# Antibody Fv variants against the Pescadillo BRCT domain

Target, the BRCT domain of the Pescadillo homolog from Nematostella vectensis: RLKNLFSECKVFLSREVPRETLVFMIRSFGGQVSWDVSTAIGATFAETDESITHQIVDRPSQGHQFLSRYYIQPQWVADSINQGKLLPVEEYFP

Starting Fv: VH: QVQLVQSGAEVKKPGASVKVSCKASGYNFKYLATNWMRQAPGQGLEWMGWIFAMWRQAKYADKFQGRVTFTLDTSISTAYMELSRLRSDDTAVYYCARAKLRSLELDYWGQGTLVTVSS VL: DVVMTQSPLSLPVTLGQPASISCRSSQSFDSKNQRDKFHWYLQKPGQSPQLLIYKVSKRFSGVPDRFSGSGSGTDFTLKISRVEAEDVGVYYCMQARQDPFTFGQGTKLEIK

This is the structural model for those sequences.
């Protein structure tokens, strides 16, 4: 049950966030995750993929482009795991 | 009770500009994008773009790029649409609507603002 | 651009009879995330559009259960099980899965 916590999430990691830690957490709990191919090998979808549900950011950005996803801080991932449920996103907006 | 109230009808000459207001109430205006559509008489709906207070950002449909500007006054929860260099085929009812995040359904619409452009 | 094509464009219906409106997309909605961005609106005579069905099949608040939506891929359908006089108006499908957001041409439902 907790292993599927992120099963409906398709997550894109912005460059400023701790990629390896977030990849481990998201995948361990059933989520899809990718990043910009220029930052590391193994990327599986691009930032322009409009099926992305969440993008993890850690600073205000003038490059937020897609209303079809939430732009939220990394703490949302850790806190949702700790509480065993997907937390409301509003407290995690940058 | 979510509500979007638009400014009144306008009559303009070709070449002029028009600015339509859309005042929101009953929700946190910062967290939902305001979309603009228009509907020419007897015609269907056409999306013009959106503006989003949280990002201080607007997007425009390519057809309107360069002629339309969306602005906000967050202190009064109001969005504005200004269309310049008006032509007779800009005669339409202009609507604002809020979009929910992610799924982007337009769940509440303003009452519409008729803009008539005639020589 | 994603082109949304509705049929029929004009739909005369006898009161109490079922009605069905089709919307075809030029691009496929292959994932739930994409399908969640497909919606239906009703514009009653003299009124602004109102949300009717969102995320393909979910009725918006206050919408009677005689309205239902379904579909996947490129084909979506709105059904009214028994048409009432208040259902008269123009029905629009809409996609918001990609920029620009686009509407179908509209289906005008009228009582015979």

The site centres on the target's H64–R69 loop and the strand residues Y70 and Y71, flanked by loop residues E50, S51, T53, E90 and F93. At the start, the heavy chain (HC) surrounds L67 and reaches F93, while the light chain (LC) meets S51 and S68.

Binder residues carry an HC or LC prefix, and unprefixed residues belong to the target. Numbering is sequential along each chain rather than by an antibody scheme. All structures and binding outcomes here are computed predictions, not measurements. Each design makes one swap in the baseline, the best design so far, and is compared with it.

## The LC loops and the edge of CDR-H3

LC N33Y leaves predicted binding about the same, so the baseline stands. This CDR-L1 asparagine hydrogen-bonds to the S51 backbone. Tyrosine gives up that bond but lies against both S51 and T53, perhaps an even trade.

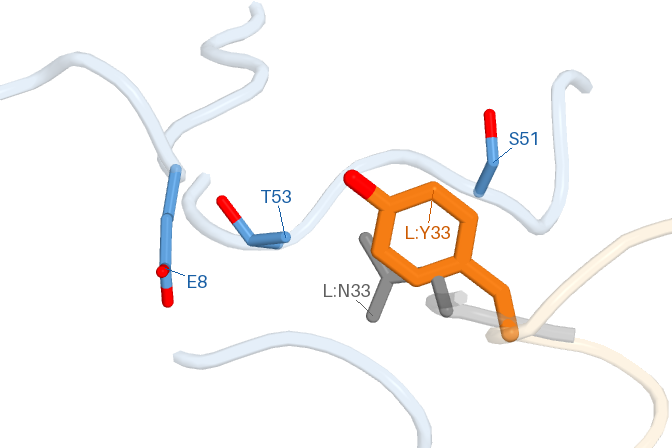
LC N33Y near target E8, S51 and T53, with the old side chain gray, the new one orange and target residues blue. Each close-up shows one of several predicted models, with close polar atoms joined by dashes; the discussion ignores those that don't recur across predictions.

With HC L104S, predicted binding is far weaker. The CDR-H3 leucine rests against L67 and S68, whereas the serine variant cannot be placed reliably on the target. Loss of nonpolar cover for L67 is a plausible cause, though there are no dependable new contacts to check.

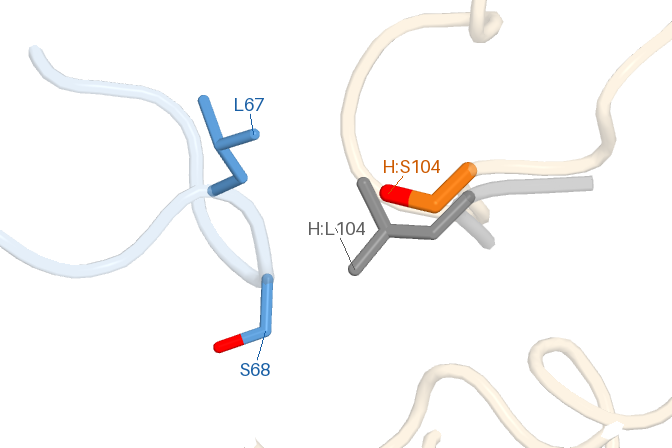
HC L104S beside target L67 and S68.

LC D99E comes out far ahead in the prediction and becomes the baseline. The CDR-L3 aspartate only grazes E50, while glutamate hydrogen-bonds to it through its own backbone. LC N33 shifts its packing from S51 to T53, and HC Y31 leaves F93. The longer side chain may seat the loop better, but it also puts a negative charge near E50, so the contacts explain the gain only partly.

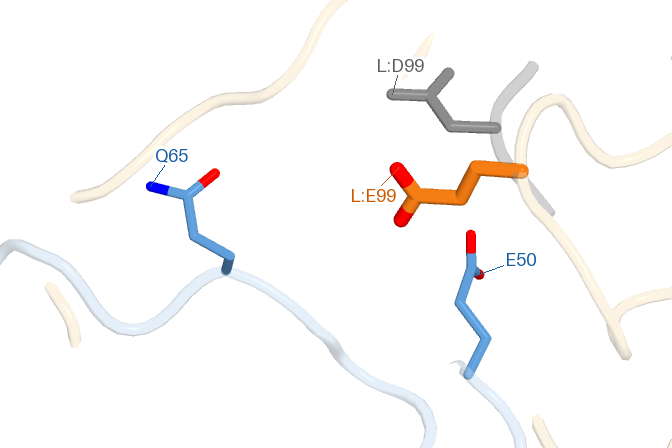
LC D99E with target E50 and Q65.

## CDR-H2 and CDR-L3

HC W55F makes little difference to the prediction and is not kept. The CDR-H2 tryptophan hydrogen-bonds to H64 and lies against H64, F66, L67 and Y71. Phenylalanine loses the bond but keeps those neighbours and adds Q65, suggesting that the aromatic surface matters more than the bond.

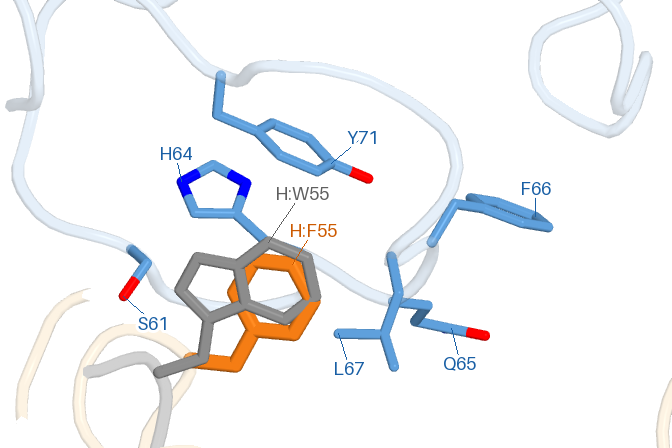
HC W55F among target H64, Q65, F66, L67 and Y71.

LC R97L is expected to hurt binding. Arginine and leucine alike only skim E50 from CDR-L3, and HC M54 gains a backbone hydrogen bond to S61, so direct contacts do not explain the decline. Removing a positive charge near the acidic E50 and LC E99 may contribute.

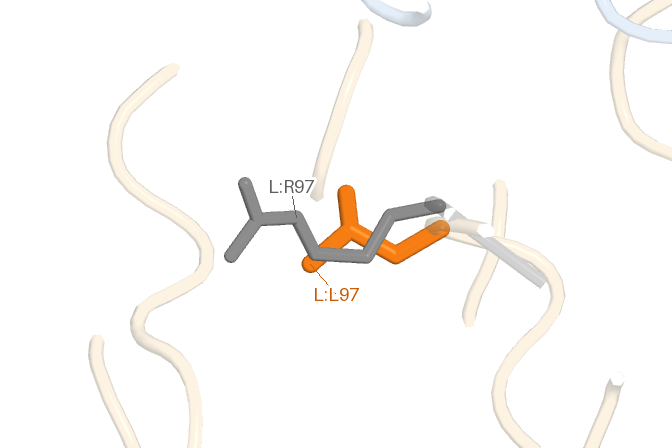
LC R97L, with no target residue close enough to be drawn.

The modelled interface deteriorates with LC E99H. Histidine makes no steady target contact, so the backbone bond to E50 disappears, and LC N33 loses its hold on S51 and T53. HC Y31 gains E90 and F93, apparently without making up for the looser light chain. Glutamate stays.

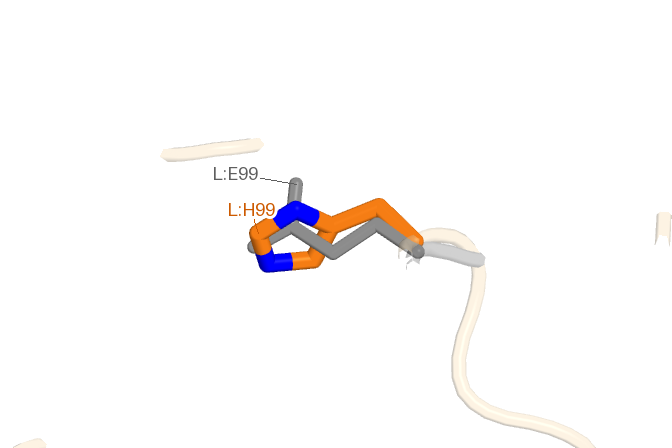
LC E99H, with the old binder laid onto the new pose and no target residue close enough to be drawn.

HC Q57R is level with the baseline in the prediction and is set aside. Glutamine brushes Q62, H64 and Q65 from CDR-H2. Arginine settles along G63, H64 and Q65 and hydrogen-bonds to the H64 backbone. The cost of ordering a long, charged side chain may offset these added contacts.

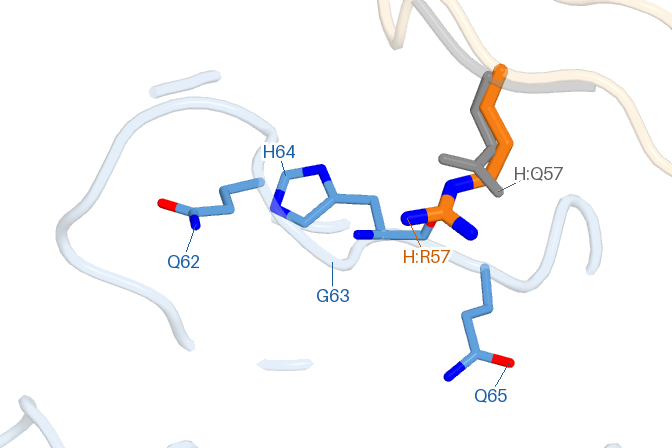
HC Q57R along target Q62, G63, H64 and Q65.

## HC residues around L67 and F93

HC A99L improves the modelled interface and is carried forward. Alanine, at the base of CDR-H3, has no steady target contact, and leucine only just reaches L67. Elsewhere, HC L101 gains L67 and HC Y31 gains E90 and F93, while HC A33 leaves L67 and both HC R102 and HC L104 lose packing against S68. The added bulk probably acts indirectly, by adjusting how the loops sit.

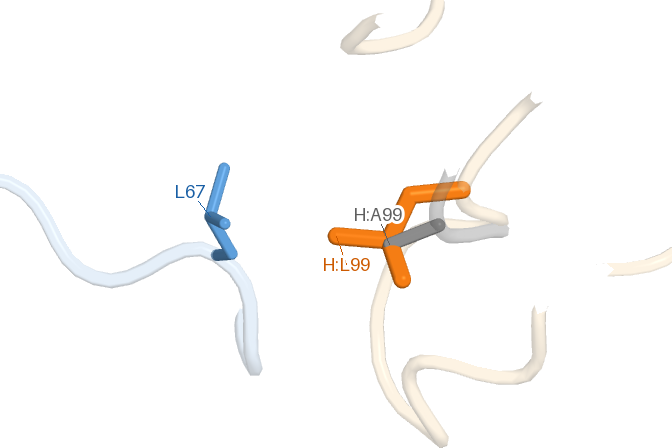
HC A99L near target L67.

HC L104V falls behind in the prediction. Valine still touches L67, and HC L99 now presses against it too, so no lost contact accounts for the result. Taken with the serine variant, this suggests that the position benefits from leucine's reach and shape as well as its nonpolar character.

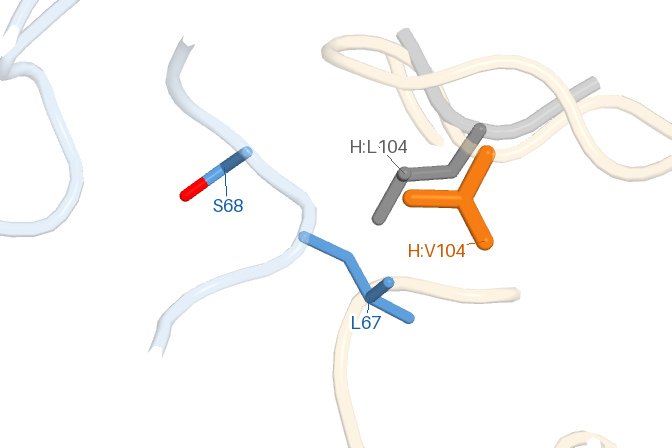
HC L104V beside target L67 and S68.

Predicted binding is essentially unchanged by HC Y31W, and tyrosine stays. Either ring in this CDR-H1 position leans on E90 and F93, and the larger one finds no new partner.

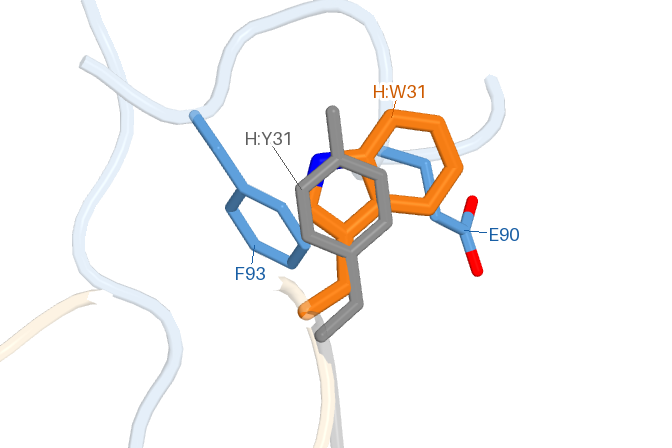
HC Y31W with target E90 and F93.

HC W55L makes predicted binding much weaker. In this baseline, tryptophan hydrogen-bonds to Q65 and spans Q65, F66, L67 and Y71. Leucine retains only the packing against Q65 and Y71, and HC Y31 loses E90. Being nonpolar seems insufficient without a broad, flat ring to cover F66 and L67.

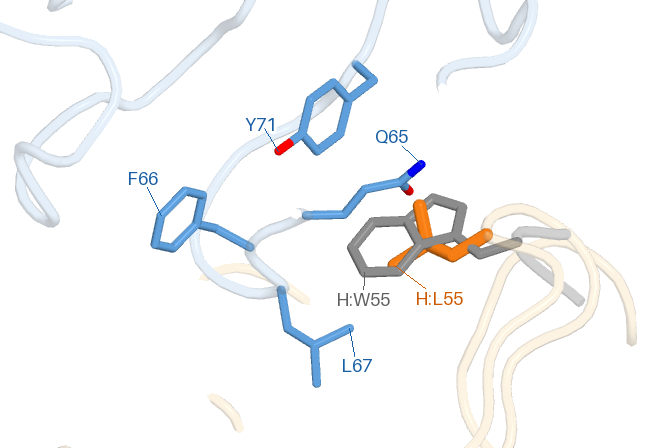
HC W55L among target Q65, F66, L67 and Y71.

The modelled interface holds steady with HC M54L, which is not adopted. Methionine and leucine both rest on F93 from CDR-H2, as might be expected of similarly sized nonpolar side chains facing an aromatic ring.

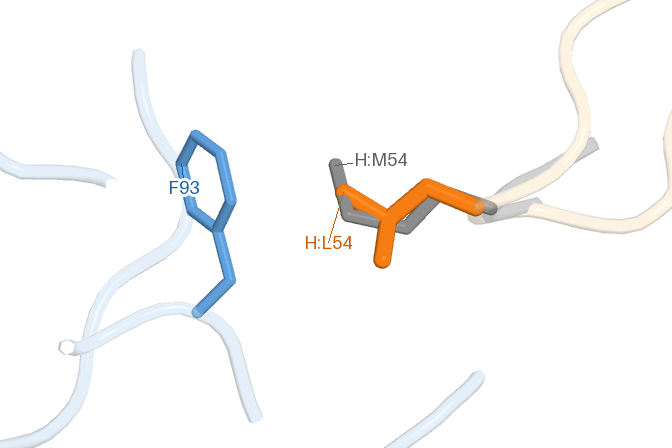
HC M54L next to target F93.

HC W55N comes out far behind in the prediction. Asparagine makes only glancing contact with G63 and Q65, giving up tryptophan's cover of F66, L67 and Y71, and HC M54 loses F93. New hydrogen bonds from HC Q57 to H64 and Q65 do not appear to compensate. Of the replacements tried at HC W55, only the aromatic one holds level.

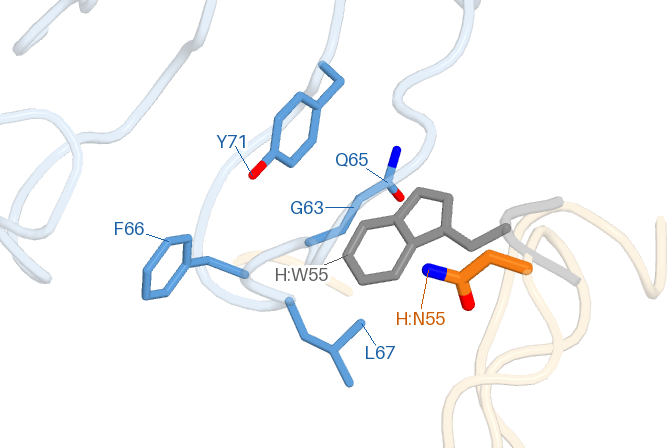
HC W55N with target G63, Q65, F66, L67 and Y71.

## The CDR-H3 tip and neighbouring HC loops

HC R102F is expected to hurt binding greatly. Arginine lies along T53, R69 and Y70 and hydrogen-bonds to the S68 backbone. Phenylalanine keeps the backbone-to-backbone bond with L67 and touches S68, R69 and Y70, but loses T53 and the S68 bond. HC Y31 and HC M54 also come away from F93. A rigid ring probably cannot reproduce arginine's reach and polar tip.

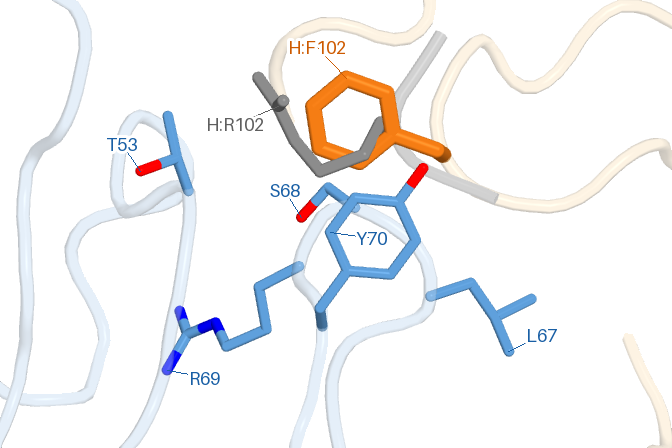
HC R102F among target T53, L67, S68, R69 and Y70.

With HC L101F, the modelled interface deteriorates sharply. Both side chains contact L67 and Y70, so the contacts offer no explanation. The larger ring may fit poorly in a space suited to leucine.

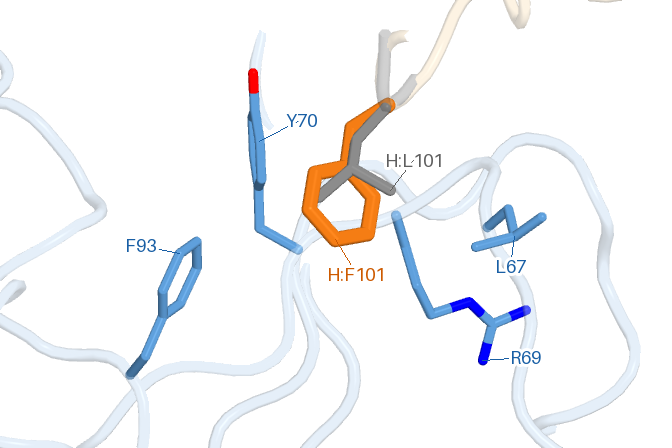
HC L101F with target L67, R69, Y70 and F93.

Predicted binding is stronger with HC A33P, which joins the baseline. The CDR-H1 alanine has no steady target contact at this stage, and proline touches L67 only lightly. So small a contact explains little, but proline may also stiffen the loop in a suitable shape.

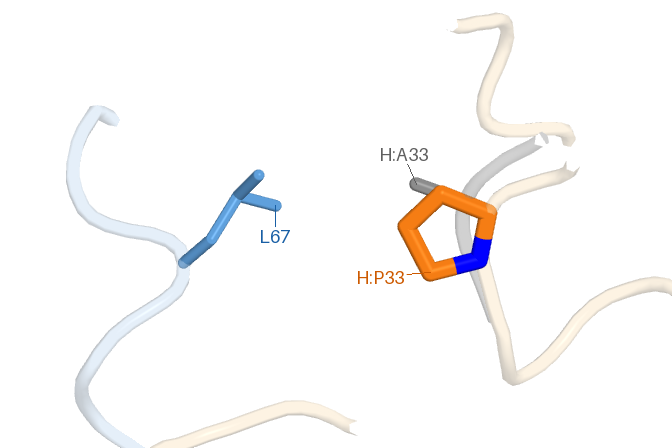
HC A33P near target L67.

HC M54K weakens predicted binding. Lysine keeps methionine's contact with F93 and adds a hydrogen bond to the P94 backbone, while HC R102 regains packing against S68. Since leucine is tolerated here, the likely cost is placing a charge at a nonpolar contact.

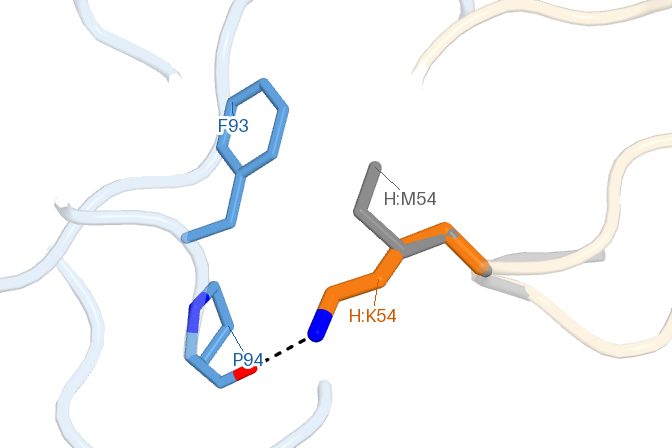
HC M54K beside target F93 and P94.

## The whole interface

The best design carries LC D99E and HC A33P/A99L. It comes out far ahead of the start in the prediction, and its interface is modelled with confidence.

Its sequence: VH: QVQLVQSGAEVKKPGASVKVSCKASGYNFKYLPTNWMRQAPGQGLEWMGWIFAMWRQAKYADKFQGRVTFTLDTSISTAYMELSRLRSDDTAVYYCARLKLRSLELDYWGQGTLVTVSS VL: DVVMTQSPLSLPVTLGQPASISCRSSQSFDSKNQRDKFHWYLQKPGQSPQLLIYKVSKRFSGVPDRFSGSGSGTDFTLKISRVEAEDVGVYYCMQARQEPFTFGQGTKLEIK

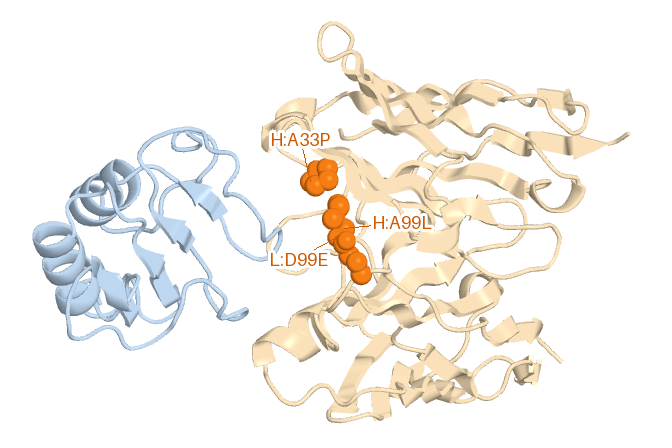
The final complex, with the target pale blue, the binder pale orange and the side chains changed by LC D99E and HC A33P/A99L as orange spheres.

The predictions favor a binder that encloses target L67 in nonpolar side chains, here HC W50, HC F52, HC W55, HC L101 and HC L104. HC position 55 needs an aromatic ring across F66, L67 and Y71, and leucine is the best residue tried at HC positions 101 and 104. HC R102 pairs its backbone with L67, bonds to S68 and reaches T53. Beside this core, HC L99 and HC P33 are favored despite little direct contact.

At the edges, F93 accepts tyrosine or tryptophan at HC position 31 and methionine or leucine at HC position 54. Near E50, the predictions prefer LC E99 and LC R97.

The changes they disfavor are a non-aromatic residue at HC position 55, a shorter side chain at HC position 104, phenylalanine at HC positions 101 or 102, and lysine against F93. Extra hydrogen bonds at the rim do not by themselves make predicted binding stronger.